# Redesigning a nanobody against glutathione S-transferase GST-6.0

The target, GST-6.0 from Pseudomonadota: MATDRRVTFFHAPNTRSSGVLVLLEELQAEYDLHLLRFATGEQRGSDYLDVNPMGKVPAIRHGDAVITEQAAVYMYLAELYPEQSLAPPPGDPRRGPYLRWMVYYGSCVEPAVVDKSLGRDGAERSRSPYGDYESVIWTIDRHWAQNPGPWWLGESFTAADALWGNAMHFLTHFKLIPPTPAITAYVTRFRERESVARALARDAEFARQLSG

The starting nanobody, numbered sequentially along its chain: EVQLLESGGGEVQPGGSLRLSCAASGFTENAEFESWYRQAPGKQREWVSTIFSDGITSYAESVKGRFTISRDNAKNTLYLQMSSLRAEDTAVYYCAKSPWKLEIIDFEFLVKLYWGQGTLVTVKP

Computed backbone of the complex, before any changes:
Amino acid sequence: MATDRRVTFFHAPNTRSSGVLVLLEELQAEYDLHLLRFATGEQRGSDYLDVNPMGKVPAIRHGDAVITEQAAVYMYLAELYPEQSLAPPPGDPRRGPYLRWMVYYGSCVEPAVVDKSLGRDGAERSRSPYGDYESVIWTIDRHWAQNPGPWWLGESFTAADALWGNAMHFLTHFKLIPPTPAITAYVTRFRERESVARALARDAEFARQLSG
Amino acid sequence: EVQLLESGGGEVQPGGSLRLSCAASGFTENAEFESWYRQAPGKQREWVSTIFSDGITSYAESVKGRFTISRDNAKNTLYLQMSSLRAEDTAVYYCAKSPWKLEIIDFEFLVKLYWGQGTLVTVKP
């Protein structure tokens, strides 16, 4: 048996943690699932706050380690399965861009999109950690203008695609970002992966289990 | 009221074909994807196939090349064309419809998963 790579995955269906299911399918990972009932506030209960004081998903436990923050969860999981080659290793020329894009989504894209959807996007650019919504959109568009693909970092699917493919699918579906031709083509390629359909099917089954 | 009604099940010989239908009524929201699942006696429910709103399809390896999922938007009906049926395809088949809805408060989605009552497919000997 290889070193024990089994994690406990703290998950709620149809949340930001759903993209981790895509990654787990791509890794062919084995894991224990801990479903949280958001409808009853379990994510804010003392048992879960002992795991993640922010009361958010995704989170994983691996032995004595608890990993929170979605980007950290993706990167940690991908490195547990180096044979699947979904994380550019130290020294790989793609490592810097990989780290940048894994962090960028949670640091800039999600906050900008949420603020705009709530009508809170009028702050001065210099007073906002993400700048402004238009800068975020421009950064994504520029990425695709300079990157021929087919995947976020180039020729190979990585954990960045599990995060960004899922995010782009969600954000364009709800018209929270513009569905440019490049993003639309990327989402189409992403959804053609069997791992995506399997992850969606698992998430639907988890939601059924929680609703009784 | 939302309902999903499967039909088209029955008994068939090995190598035969069936076409399952799932008529949806009472829906007011578009589903991002629709799926077929099946449950053999004594087994867990398993995913069979999915079709996305833009027509992209995906299949479980065990049915790839033998089953075809499709949708008629005008009739609000999902189909599963099954061919080259085998004994292991014997199961109750369920359709499911998974609309995505955005919850504005902490960026949570509300997924309403709707299931039909199922239609039995039996592949003899």

Every structure and binding verdict here comes from computation rather than measurement.

## Round 1: I56V/F109Y

The binder's CDR2 Ile56 rests against target Thr188, Arg191 and Glu192, and its CDR3 Phe109 against target Phe170. Is I56V/F109Y an upgrade over the starting design?

Prediction: No, a steep downgrade, with no reliable binding geometry. The starting design remains the incumbent. Either trimming Ile56 or adding a hydroxyl beside an aromatic contact could be responsible.

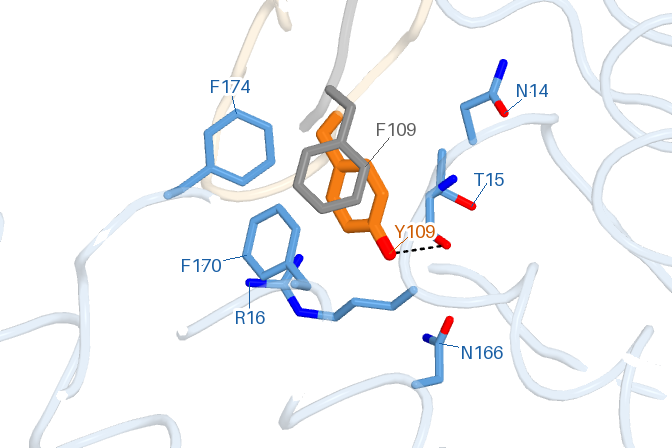
F109Y near target Phe170 and Phe174, with the old side chain gray, the new one orange and target residues blue. Each close-up shows one of several predicted models, with close polar atoms joined by dashes; a bond that most other predictions lack is treated as absent in the text.

## Round 2: Y59F/V111Y

Binder Tyr59 in CDR2 grazes target Glu194, while Val111 in CDR3 leans on target Asn14. Is the effect of Y59F/V111Y on affinity positive, negative or null?

Prediction: Strongly negative. No convincing complex emerges, and the pair is dropped. A tyrosine may crowd position 111, though the hydroxyl lost at 59 could also matter.

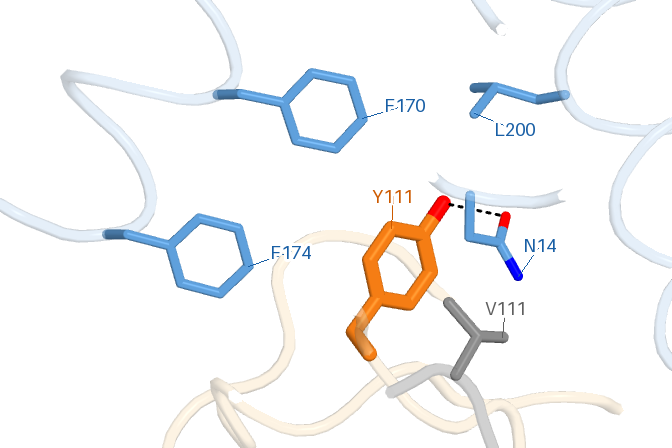
V111Y near target Asn14, Phe170, Phe174 and Leu200.

## Round 3: W100S/F109L

In the binder's CDR3, Trp100 lies against target His169, Phe170, His173 and Phe174, and Phe109 shares the Phe170 contact. Would ordering W100S/F109L give me a better binder?

Prediction: No, a much worse one, whose placement is uncertain. Removing two aromatic side chains together probably leaves this ring-rich patch poorly covered.

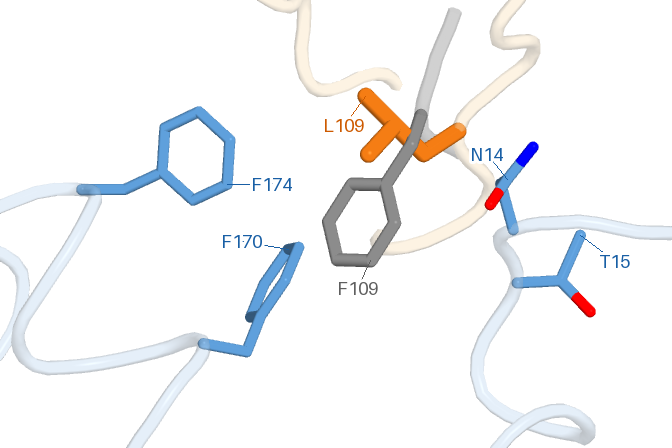
F109L near target Phe170 and Phe174.

## Round 4: L102I/E108K

Also in the binder's CDR3, Leu102 meets target Phe170 and Phe174, and Glu108 meets target Thr15 and Phe38. True or false: L102I/E108K weakens binding.

Prediction: True, and greatly. With no trustworthy complex, the contacts cannot tell whether the altered branching or the reversed charge does the damage.

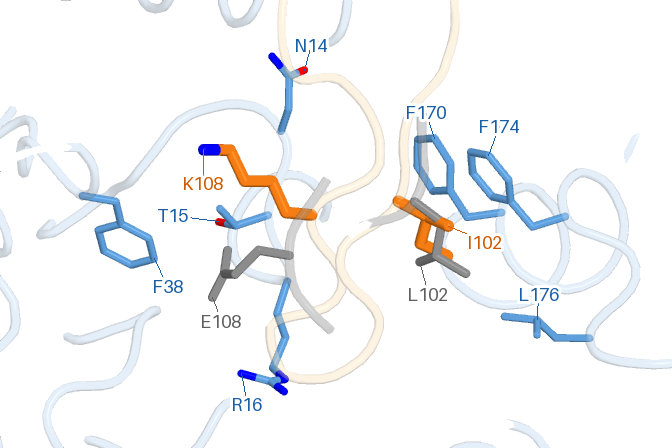
L102I and E108K with target Arg16, Phe38, Phe170 and Phe174.

## Round 5: E32D/S53D

Binder Glu32 in CDR1 hydrogen-bonds to target His169 and His173 and forms a salt bridge with target Arg191. Ser53 in CDR2 has no steady partner. If E32D/S53D were built, would it beat the incumbent?

Prediction: Most likely, yes, and it becomes the incumbent. The shorter Asp32 gives up the His173 hydrogen bond but keeps its other contacts. Asp53 adds a salt bridge to target Arg191, and binder Asp54 gains a hydrogen bond to target Thr188. Surrounding the arginine with carboxylates plausibly outweighs the framework's lost contacts, Tyr37's hydrogen bond to target Ala201 and Trp47's packing against target Arg198. Neither substitution can be credited alone.

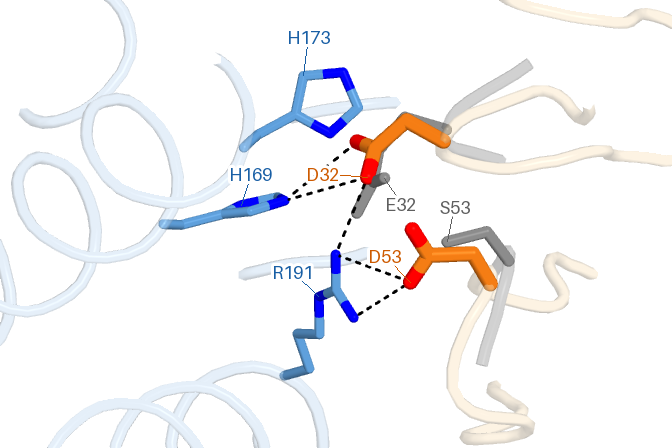
E32D and S53D with target His169, His173 and Arg191.

## Round 6: F52W/V111G

Binder Phe52 in CDR2 sits against target His169, Arg191 and Leu200, and binder Val111 against target Asn14. Is F52W/V111G an upgrade for binding?

Prediction: No, a large downgrade, without a dependable structure for the complex. Tryptophan may be too bulky here, but its effect is entangled with that of the glycine.

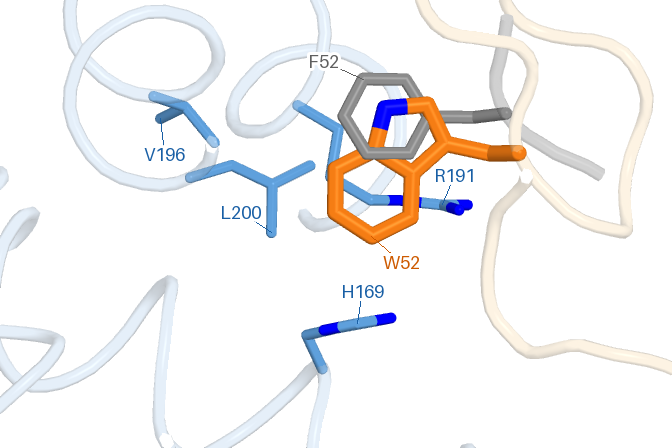
F52W among target His169, Arg191, Val196 and Leu200.

## Round 7: E34T/I56V/P99V/V111S

Binder Glu34 in CDR1 and Pro99 in CDR3 make no lasting target contact. Ile56 adjoins target Thr188, Arg191 and Glu192, and Val111 adjoins target Asn14. Is the effect of these substitutions on affinity positive, negative or null?

Prediction: Negative, by a wide margin, and the binding mode is unresolved. Replacing the proline could loosen CDR3, although no single cause can be isolated.

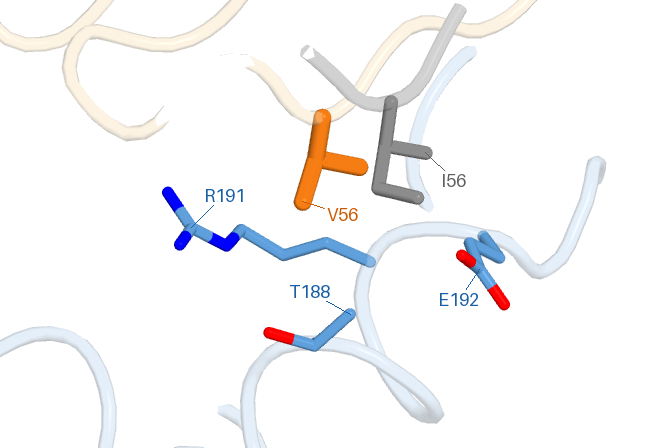
I56V beside target Thr188, Arg191 and Glu192.

## Round 8: D53N/I56R/V111L/L113V

Binder Asp53 pairs with target Arg191, which Ile56 also touches. In CDR3, Val111 and Leu113 contact target Asn14 and Ala204, respectively. Would ordering D53N/I56R/V111L/L113V get me a better binder?

Prediction: No, a far worse one, with no credible fit. Removing a negative charge and adding a positive one beside target Arg191 is a plausible cause.

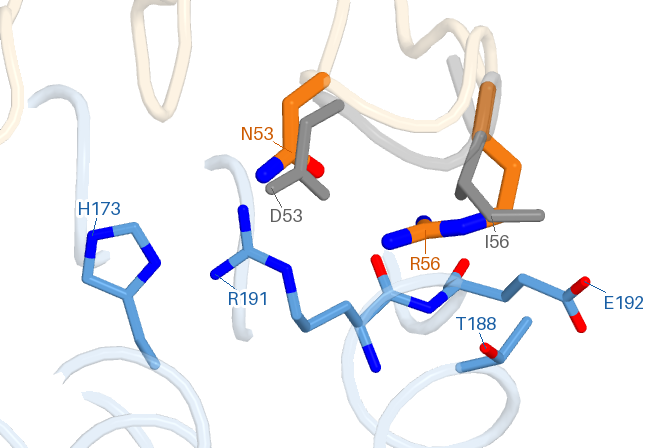
D53N and I56R near target Thr188, Arg191 and Glu192.

## Round 9: I56V

Binder Ile56 still spans target Thr188, Arg191 and Glu192. True or false: I56V alone makes a weaker binder.

Prediction: False, it makes a stronger one, which takes over as the incumbent. Val56 keeps the Arg191 and Glu192 contacts and lets go of Thr188. The smaller side chain may sit more comfortably, though the contacts do not explain the gain. The earlier setbacks involving I56V probably stem from its companions, such as F109Y.

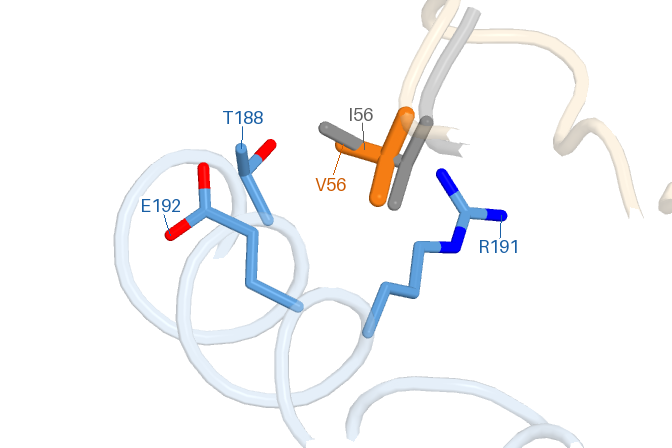
I56V with target Thr188, Arg191 and Glu192.

## Round 10: S98I/K101E

In the binder's CDR3, Ser98 has no stable target contact and Lys101 only brushes target Phe174. Assuming S98I/K101E were made, would it outbind the incumbent?

Prediction: Probably not; it would fall far short. Neither new side chain gains a partner, and binder Val111 loses a backbone hydrogen bond to target Asn14, suggesting that the loop shifts.

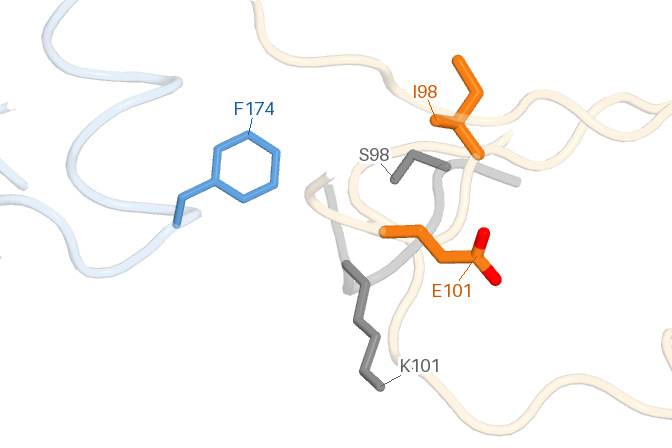
S98I and K101E with target Phe174.

## Round 11: D32N/D54S

Binder Asp32 and Asp54 both form salt bridges with target Arg191, and they hydrogen-bond to target His169 and Thr188, respectively. Is D32N/D54S an upgrade over the incumbent?

Prediction: No, a severe downgrade that cannot be placed reliably. Both replacements are polar but neutral, which suggests that this site depends on negative charge.

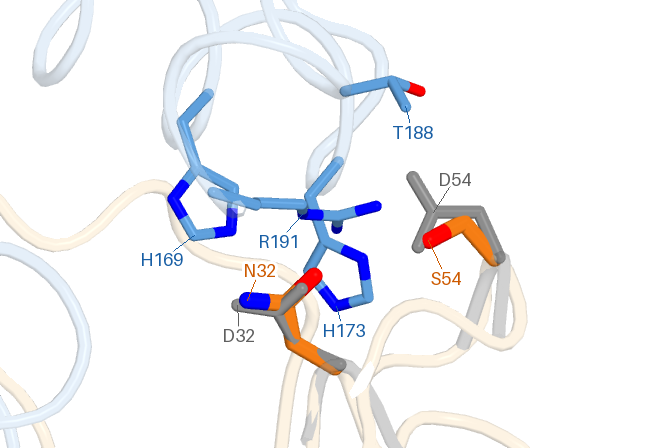
D32N and D54S, laid onto the earlier design's pose, near target His169, Thr188 and Arg191.

## Round 12: K101E

Binder Lys101 makes only glancing contact with target Phe174. Is the effect of K101E alone on affinity positive, negative or null?

Prediction: Negative. Glu101 has no steady target contact, so the charge reversal may act indirectly, through an already acidic CDR3. The drop is smaller than in round 10, implying that S98I adds a cost in that pairing.

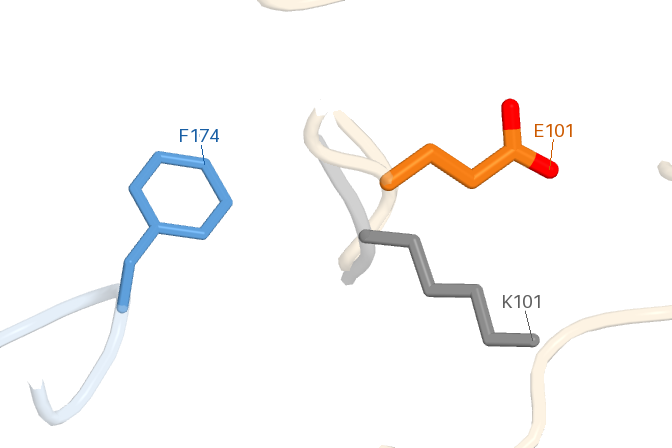
K101E near target Phe174.

## Round 13: L102F/D106S

Binder Leu102 touches target Phe170 and Phe174. Asp106, also in CDR3, makes a hydrogen bond to target Gln43, a salt bridge to target Arg44 and a backbone hydrogen bond to target Lys56. Would ordering L102F/D106S give me a better binder than I have now?

Prediction: No, a much worse one. Phe102 keeps both aromatic neighbors and reaches target Leu176, but Ser106 holds none of the aspartate's partners. The lost polar links likely outweigh the added packing.

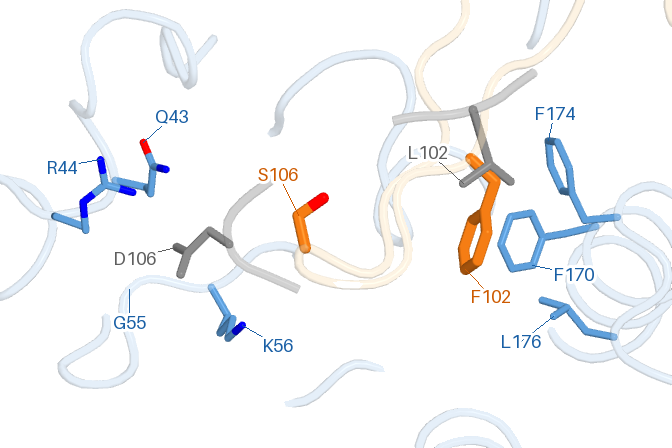
L102F and D106S with target Gln43, Arg44, Lys56, Phe174 and Leu176.

## Round 14: S98I/I105D/L110I/V111G

Along the binder's CDR3, Ser98 lacks a steady partner, Ile105 skims target Phe38, Leu110 skims target Pro13, Asn14 and Thr15, and Val111 meets Asn14 through packing and a backbone hydrogen bond. True or false: S98I/I105D/L110I/V111G weakens binding.

Prediction: False, binding strengthens, and all four substitutions are kept. Ile98 now rests on target Asn14, and Gly111 bonds to that residue backbone to backbone. Ile110 just grazes it, while Asp105 has no lasting contact. Binder Trp100 gains contacts with target Asn14 and Phe170, and binder Ile104 with target Leu118. The loop may be resettling as a whole, since S98I and V111G each also appear in losing combinations.

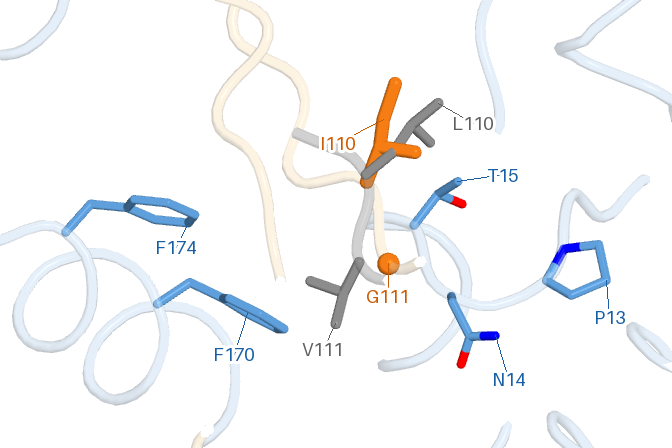
L110I and V111G near target Pro13, Asn14 and Thr15.

## Round 15: D32Y/W100I/I104E/F109A

Binder Asp32 engages target His169, His173 and Arg191. In CDR3, Trp100 covers target Asn14, Phe170, His173 and Phe174, Ile104 touches target Leu118, and Phe109 lies against target Phe170 and Phe174. Assuming D32Y/W100I/I104E/F109A were built, would it beat the incumbent?

Prediction: Probably not; it would trail far behind, with no well-defined complex, so the incumbent stays. Losing a salt-bridging acid and two aromatic side chains, and placing a charge beside a leucine, could each contribute.

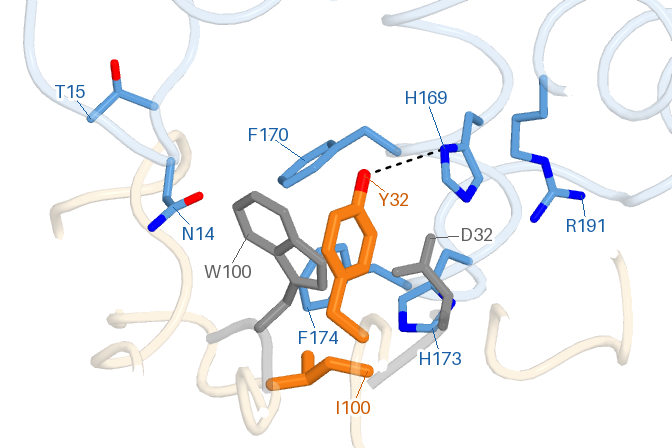
D32Y and W100I near target His169, Phe170, His173, Phe174 and Arg191.

## Which design comes out ahead?

The round 14 design is the best overall, and is predicted to bind far better than the start. It carries E32D/S53D/I56V/S98I/I105D/L110I/V111G.

Its sequence: EVQLLESGGGEVQPGGSLRLSCAASGFTENADFESWYRQAPGKQREWVSTIFDDGVTSYAESVKGRFTISRDNAKNTLYLQMSSLRAEDTAVYYCAKIPWKLEIDDFEFIGKLYWGQGTLVTVKP

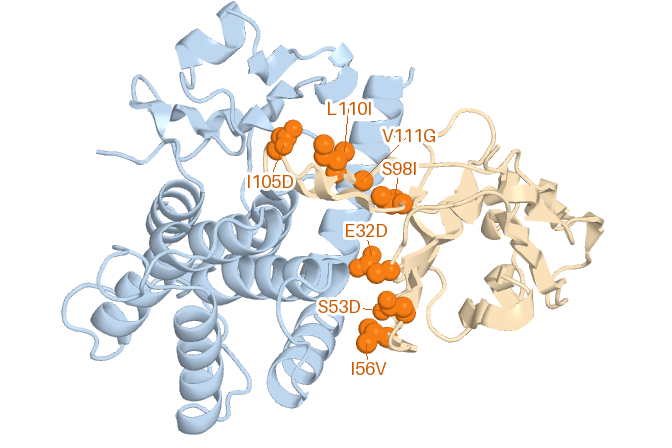
The final complex, with the target pale blue, the binder pale orange and side chains that differ from the start as orange spheres.

## What does this target want from a binder?

The predictions favor aspartates at binder positions 32, 53 and 54 around target Arg191, flanked by binder Phe52 and a compact valine at 56.

They also favor a hydrophobic CDR3 face. Binder Trp100 and Phe109 cover target Phe170 and Phe174, with binder Leu102 alongside, while binder Phe107 lies against target Val113, Val114 and Leu171. Polar links complete the modelled interface: binder Gly111 with target Asn14, Glu108 with target Arg16, and Asp106 with target Lys56.

The predictions argue against glutamate at binder position 101. With less certainty, because the substitutions come in groups, they also disfavor neutralizing the acidic cluster, enlarging Phe52, replacing Trp100 or Phe109, and giving up the acids at 106 and 108.